# Minibinder design against the von Hippel-Lindau protein

The target is the von Hippel-Lindau disease tumor suppressor protein from Actinoplanes xinjiangensis.

Target sequence: MVTVLSAQREKDLRSIETDKRTEIDFVNHRDESVVIYWLDYQGARERYLVLDSGDARQQPTFVGHPWVITTMGGHSLAVVLPADRPAQATIT

Starting binder: MIEIYEIGNRIYFEMDLPKGKALAIMYDPEKDTYTLFLWPRGHPPQPSSVELSREELKEEFLKALEEALQ

Predicted starting complex, target first:
Amino acid sequence: MVTVLSAQREKDLRSIETDKRTEIDFVNHRDESVVIYWLDYQGARERYLVLDSGDARQQPTFVGHPWVITTMGGHSLAVVLPADRPAQATIT
Amino acid sequence: MIEIYEIGNRIYFEMDLPKGKALAIMYDPEKDTYTLFLWPRGHPPQPSSVELSREELKEEFLKALEEALQ
Repeated sequence: MVTVLSAQREKDLRSIETDKRTEIDFVNHRDESVVIYWLDYQGARERYLVLDSGDARQQPTFVGHPWVITTMGGHSLAVVLPADRPAQATIT
Repeated sequence: MIEIYEIGNRIYFEMDLPKGKALAIMYDPEKDTYTLFLWPRGHPPQPSSVELSREELKEEFLKALEEALQ
């Protein structure tokens, strides 16, 4: 089960180096496209993909690497933390 | 050298490339599709925009390899 946090948590989060591979299955249940960013080791966003309405993508990642979801207009929707096993993150 | 690992039911084939880059192919047996990842080491794998059939993979793999070696 992934952890979904308030978008306000972004400013306090960054990736940490780990060896534990995992995966997030992003599923976009919104009626608009969303943008998915990785937060790097300094907490800066790196754009990974745009996920259209109704689409899903399995994103390999590491435990301890936060991800930020926004609208196409740049409104932050949530921060997603990977689980230690593959898990779905449903974007609503 | 190719590192092979599984995450869930997906199978990943990952190799190091020059200039601090990595290439991986992920096979999803439920869809019978392949996804290419090309990214700088230290980052999470960065996917291609599309899922590929086996024949499409053959063509896209060569393109990704050429791009990574520039």

All structures here are models, and every effect on binding is predicted from them rather than measured.

## The binder's first strand and long loop

The first variant is p.Ile7Leu + p.Gly42Arg + p.His43Gly. Binder Ile7 rests against target Thr22, Glu23 and Pro86. In the loop, the Gly42 backbone hydrogen-bonds to target Tyr41, while His43 touches target Trp38 and hydrogen-bonds to Glu46. The variant ranks worse than the start. It has no reliable modelled pose, so no single mutation can be blamed.

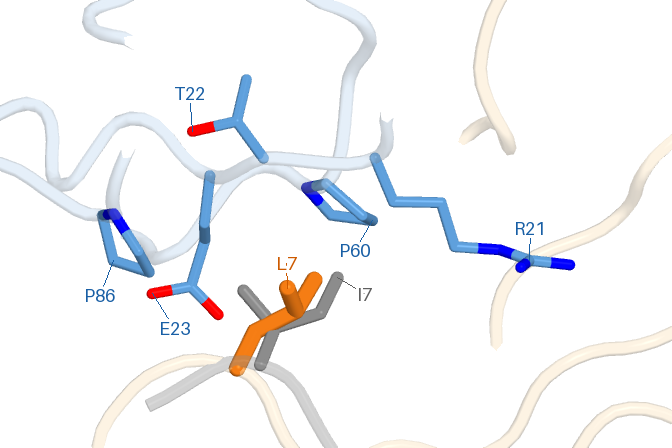
Binder p.Ile7Leu near target Thr22, Glu23 and Pro86, with the old side chain gray, the new one orange and target residues blue. Only one of the repeated predictions is pictured each time, with dashes for its possible hydrogen bonds; the description keeps to bonds found in a majority of the models.

Alone, p.Ile7Gln puts a polar amide at that same strand position. Predicted binding is far worse, again without a dependable pose. The site probably favors a nonpolar side chain.

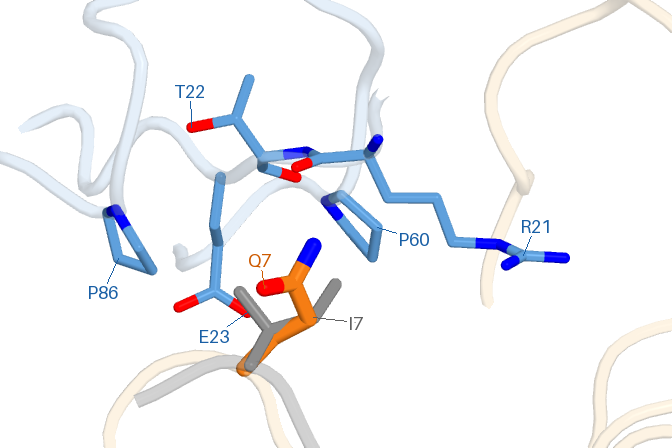
Binder p.Ile7Gln near target Thr22, Glu23 and Pro86.

With p.Pro40Arg, the change falls on a strand 4 residue that has no stable contact with the target. This ranks better and becomes the working design. Arg40 makes no lasting contact either, but binder Gln46 gains a hydrogen bond to the target Tyr48 backbone, and Pro47 reaches target Leu49. Removing the proline may let the following loop settle differently.

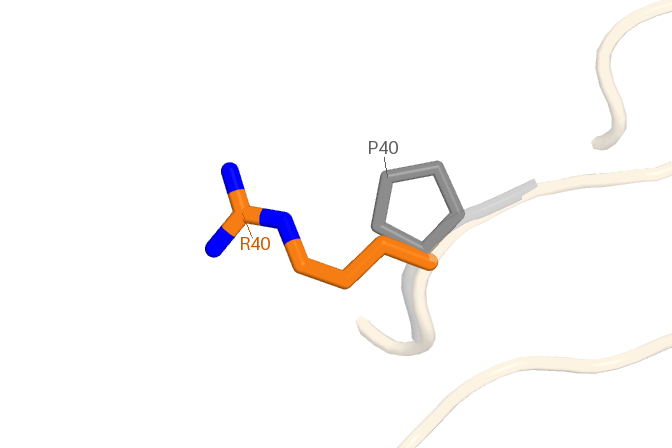
Binder p.Pro40Arg, with no target residue near enough to draw.

Next comes p.Met26Ser + p.His43Gly + p.Pro45Arg. Met26, on strand 3, grazes target Gln58, and His43 meets target Trp38 and Glu46. Pro45 lies against target Pro60, its backbone hydrogen-bonded to Gln59. The combination ranks far worse. No convincing pose emerges, though losing both the histidine side chain and a rigid proline could plausibly loosen the loop.

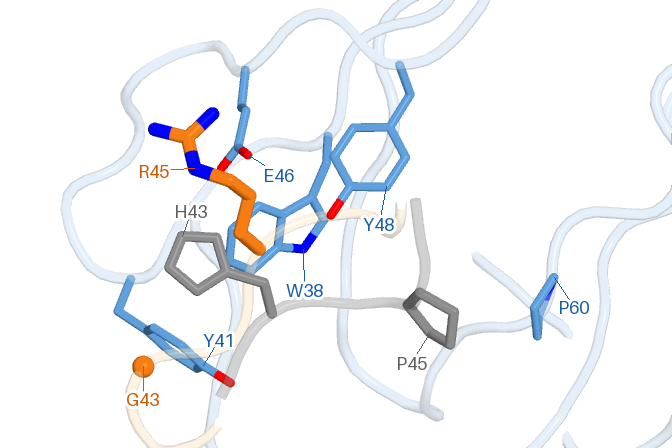
Binder p.Pro45Arg and p.His43Gly, overlaid on the earlier design's pose, with target Trp38, Tyr41, Glu46, Tyr48 and Pro60.

## Loop residues facing target Pro86, Arg57 and Pro60

The mutation p.Gly8Lys alters a loop residue that only brushes target Pro86. It is predicted to bind worse. Lys8 adds no real contact, while binder Glu3 and Tyr5 lose target Arg21 and Ile7 loses Thr22. Glycine may allow a turn that keeps strand 1 in place.

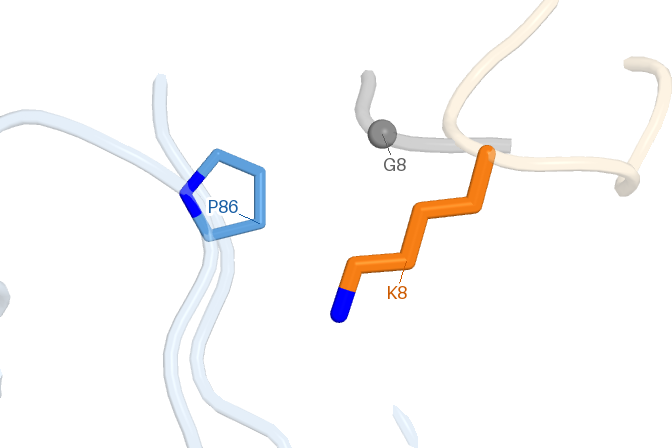
Binder p.Gly8Lys beside target Pro86.

In p.Ser48Thr, the original serine hydrogen-bonds through its backbone to target Arg57. The variant ranks better and is carried forward. Thr48 has no persistent contact, binder Pro47 leaves target Leu49, and binder Gln46 moves its hydrogen bond from the backbone of target Tyr48 to that of Arg47. These shifts do not explain the gain.

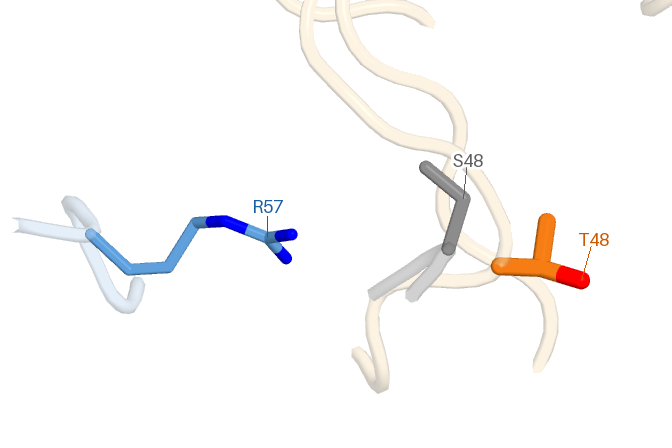
Binder p.Ser48Thr beside target Arg57.

The variant p.Pro45Tyr replaces the proline that meets target Gln59 and Pro60. Its ranking is far worse. Tyr45 keeps both contacts, and binder Arg40 gains a salt bridge to target Glu46, but the one between binder Glu3 and target Arg21 disappears. Proline's value may lie in shaping the loop.

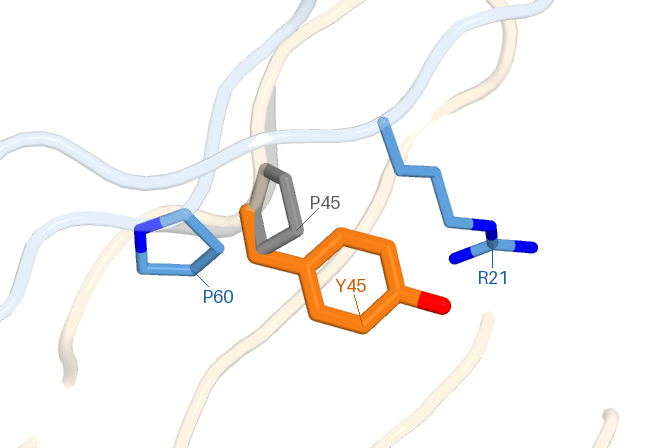
Binder p.Pro45Tyr with target Arg21 and Pro60.

## Around target Glu23 and Tyr48

In p.Arg10Asn + p.Gln46Phe + p.Val50His, strand 2 and the loop change together. Arg10 forms a salt bridge with target Glu23 and touches Gln58. Gln46 lies on target Tyr48 and bonds to the Arg47 backbone, while Val50 skims target Arg57. The result ranks better and becomes the working design.

Asn10 hydrogen-bonds to target Glu23 and Gln58, Phe46 sets an aromatic ring against target Tyr48, and His50 both leans on and hydrogen-bonds to target Arg57. Binder Glu14 also regains a salt bridge to target Arg21. Any of these could contribute.

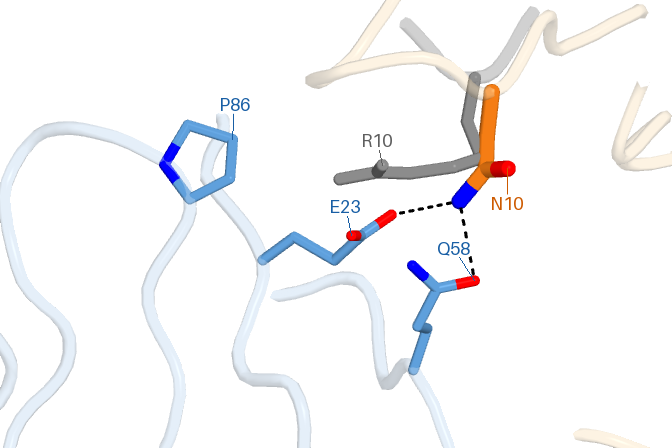
Binder p.Arg10Asn with target Glu23, Gln58 and Pro86.

The loop mutation p.Pro47Tyr removes a proline resting on target Tyr48. Binding is predicted to be far worse. Tyr47 finds no stable partner, binder Asn10 loses its hydrogen bonds, and Tyr12 leaves target Pro60. Binder Tyr5 gains a hydrogen bond to target Arg21 and Arg40 pairs with target Glu46, but binder Arg41 nears the like-charged Arg21. Such scattered changes suggest that the proline helps position the binder.

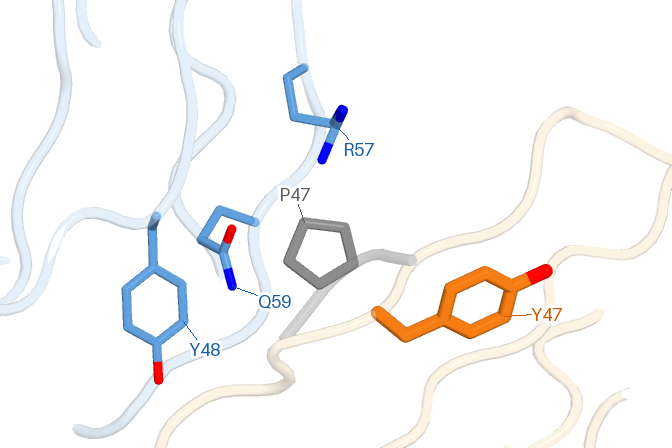
Binder p.Pro47Tyr with target Tyr48, Arg57 and Gln59.

On strand 2, p.Tyr12Trp enlarges a residue that hydrogen-bonds to target Glu23 and touches Pro60. This also ranks far worse. Trp12 keeps the Pro60 contact, but both it and binder Asn10 lack the bond to Glu23, and binder Ile7 slips off target Arg21 and Thr22. Tyrosine's hydroxyl and smaller ring probably fit this spot more closely.

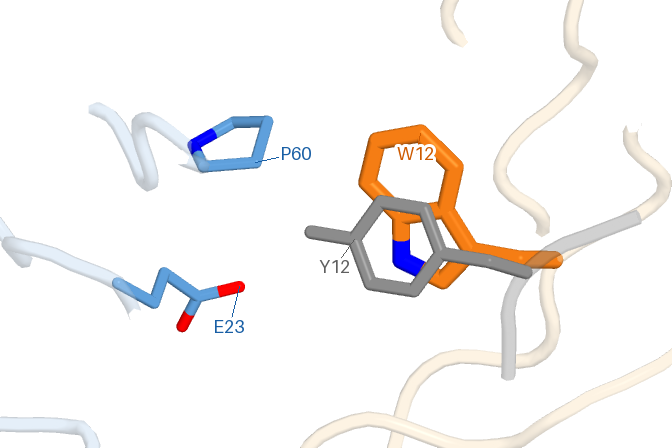
Binder p.Tyr12Trp with target Glu23 and Pro60.

The variant p.Tyr5Phe + p.Asn10Gly + p.Phe46Met changes the residues that meet target Arg21, Glu23 and Gln58, and Tyr48, respectively. It ranks worse. Phe5 and Met46 keep their partners, Gly10 has none, and binder Arg41 approaches target Arg21. The lost asparagine bonds may matter, but their effect is not isolated.

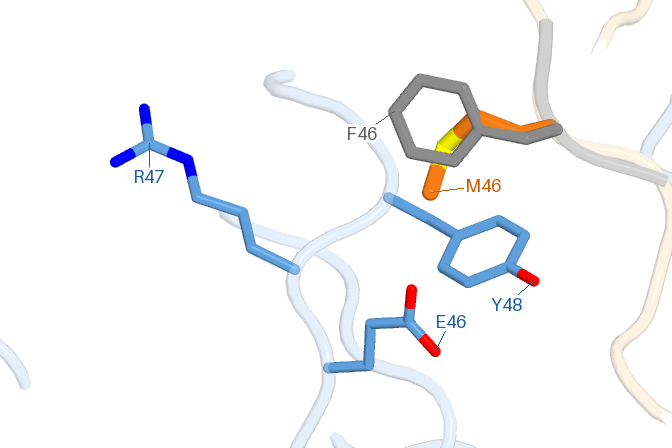
Binder p.Phe46Met with target Glu46, Arg47 and Tyr48.

## Around target Arg21, Glu23 and Glu46

With p.Tyr5Trp, a larger ring replaces the strand 1 tyrosine lying against target Arg21. The prediction is for far worse binding. Trp5 still touches Arg21 and binder Arg40 pairs with target Glu46, but binder Ile7 loses Arg21. The extra bulk may disturb how the strand sits.

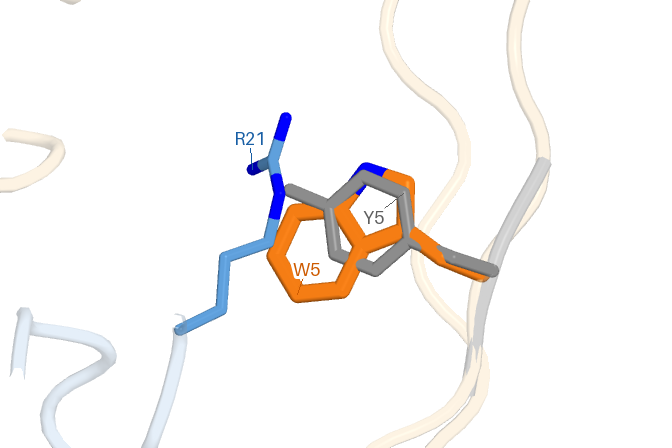
Binder p.Tyr5Trp beside target Arg21.

Next is p.Met26Arg + p.His43Lys + p.Thr48Val. Met26 only grazes target Glu23 and Gln58, His43 touches target Trp38 and hydrogen-bonds to Glu46, and Thr48 has no regular partner. This set ranks better and is adopted as the working design.

Arg26 forms a salt bridge with target Glu23, lies along Gln58 and hydrogen-bonds to its backbone. Lys43 keeps the contact with target Trp38 and forms a salt bridge with Glu46. Val48 stays uninvolved, while binder Tyr12 now also presses against target Glu23. Placing positive charges beside the target's glutamates is the likely benefit, although neither is tested alone.

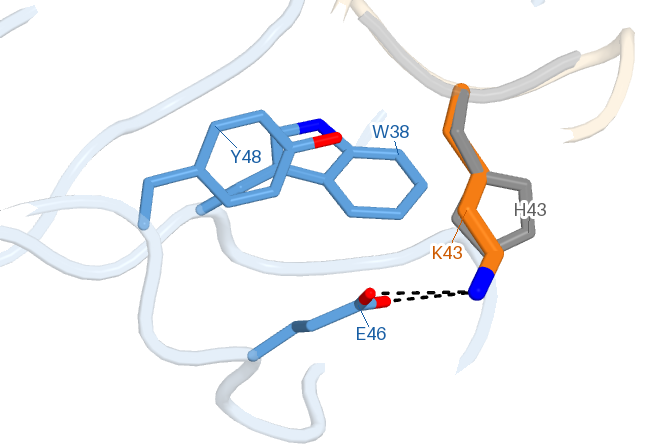
Binder p.His43Lys with target Trp38, Glu46 and Tyr48.

By itself, p.Tyr5Phe removes only the hydroxyl from the ring on target Arg21. The variant ranks far worse. Phe5 stays on Arg21, while binder His50 loses its hydrogen bond to target Arg57 and Lys43 fits less closely against target Glu46. Tyr5 hydrogen-bonds to Arg21 in some other variants, which hints at a role for the hydroxyl, but the working design's contacts do not explain so large a drop.

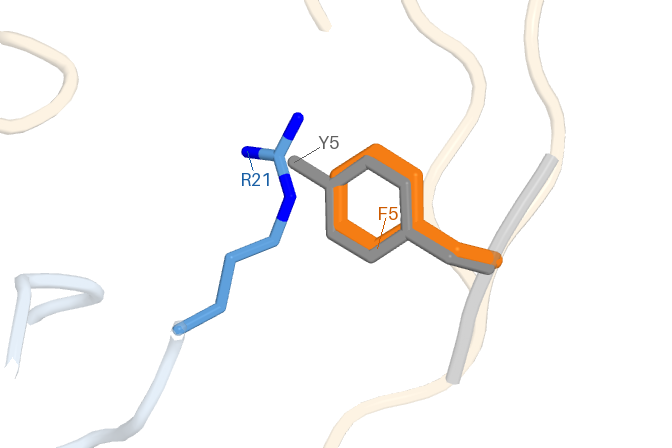
Binder p.Tyr5Phe beside target Arg21.

## The binder's first strand and position 47

In p.Ile4Val + p.Tyr5Phe + p.Pro47Tyr, Ile4 has no consistent target contact, Tyr5 meets target Arg21 and Pro47 meets target Tyr48. Predicted binding is far worse. Val4 remains uninvolved and Phe5 keeps Arg21, which binder Trp39 also reaches. Tyr47 turns to target Arg57 and Gln58, bonding to the latter's backbone, while binder His50 loses its bond to Arg57. The drop fits the separate results for Phe5 and Tyr47.

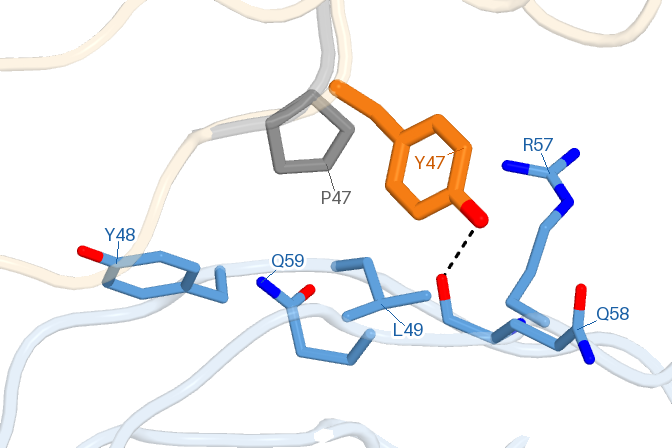
Binder p.Pro47Tyr with target Tyr48, Leu49, Arg57, Gln58 and Gln59.

The variant p.Pro47Tyr + p.Glu51Asp + p.Glu66Lys changes the proline on target Tyr48 along with loop and helix glutamates that lack stable target contacts. It ranks worse. Asp51 and Lys66 gain no partners, and Tyr47 touches target Arg57 and Gln59 and bonds to the Gln58 backbone. Binder Tyr5 hydrogen-bonds to target Arg21, but Arg26 no longer lies along target Gln58 and His50 loses its bond to target Arg57. Tyr47 may be crowding these neighbors.

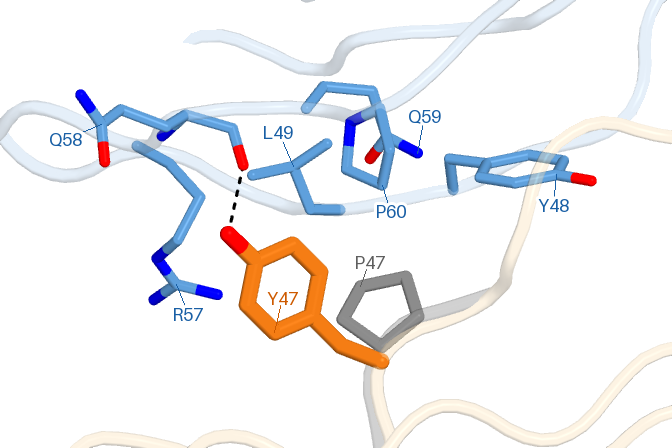
Binder p.Pro47Tyr with target Tyr48, Leu49 and Arg57 through Pro60.

In p.Tyr5Phe + p.Lys31Thr + p.Pro47Tyr, the residues on target Arg21 and Tyr48 change alongside a loop lysine with no lasting contact. The ranking is far worse. Thr31 has no partner, Phe5 and Trp39 touch target Arg21, and Tyr47 spreads across target Arg57, Gln58 and Gln59. Binder Lys43 sits less snugly on target Glu46. The new contacts apparently cannot make up for losing Tyr5 and Pro47.

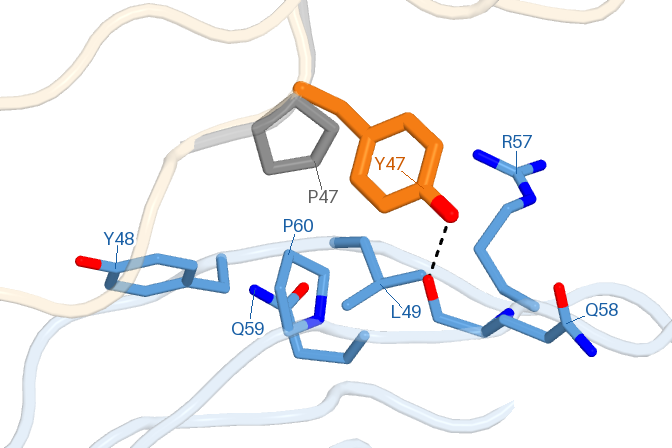
Binder p.Pro47Tyr near target Tyr48, Leu49, Arg57, Gln58, Gln59 and Pro60.

The combination p.Tyr5Phe + p.Ile7Val + p.Pro47Tyr changes the same tyrosine and proline, and shortens the isoleucine spanning target Arg21, Thr22, Glu23 and Pro86. It is predicted to bind far worse. Val7 no longer reaches Arg21, and binder Phe46 picks up target Glu46. Tyr47 again meets target Arg57 and Gln58 as binder His50 loses its hydrogen bond. Since Phe5 and Tyr47 each rank poorly alone, valine's share is unclear.

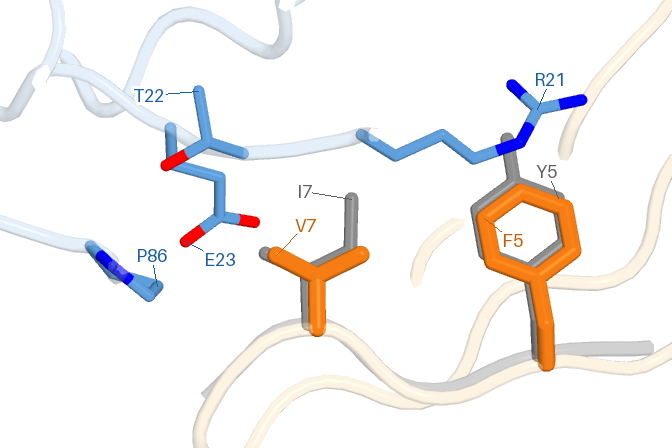
Binder p.Ile7Val and p.Tyr5Phe with target Arg21, Thr22, Glu23 and Pro86.

## The whole interface

The best design ranks far better than the start and has a confidently predicted interface. It carries p.Arg10Asn + p.Met26Arg + p.Pro40Arg + p.His43Lys + p.Gln46Phe + p.Ser48Val + p.Val50His.

Final binder: MIEIYEIGNNIYFEMDLPKGKALAIRYDPEKDTYTLFLWRRGKPPFPVSHELSREELKEEFLKALEEALQ

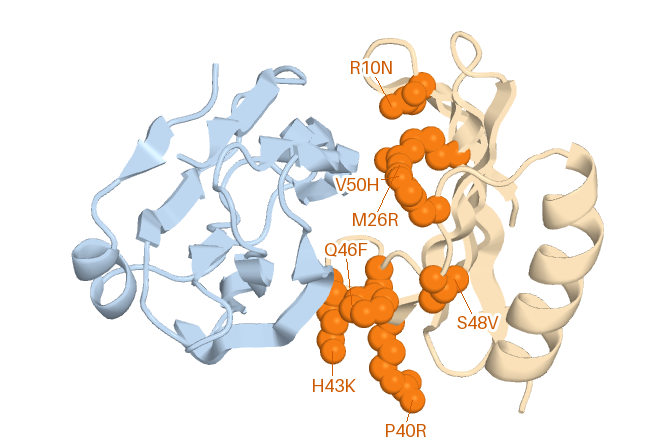
The final complex, with the target pale blue, the binder pale orange and side chains that differ from the start as orange spheres.

Along target Arg21 to Glu23, the predictions favor acidic Glu3, tyrosine at position 5 and nonpolar Ile7 on the binder. Target Glu23 is best served by hydrogen bonds from binder Asn10 and Tyr12 and a positive charge from Arg26, with Asn10 and Arg26 also engaging target Gln58.

In the binder's loop, Pro44, which is never varied, sits among target Trp38, Tyr48, Thr61 and Trp67. The favored loop has a positive Lys43 at target Glu46, Pro45 on target Pro60, aromatic Phe46 and Pro47 on target Tyr48, and His50 at target Arg57. Support for Asn10, Arg26, Lys43, Phe46 and His50 comes only from combined mutations.

The predictions argue against phenylalanine or tryptophan at binder position 5, glutamine at 7, lysine at 8, tryptophan at 12, and tyrosine in place of Pro45 or Pro47, even where the larger side chain adds contacts.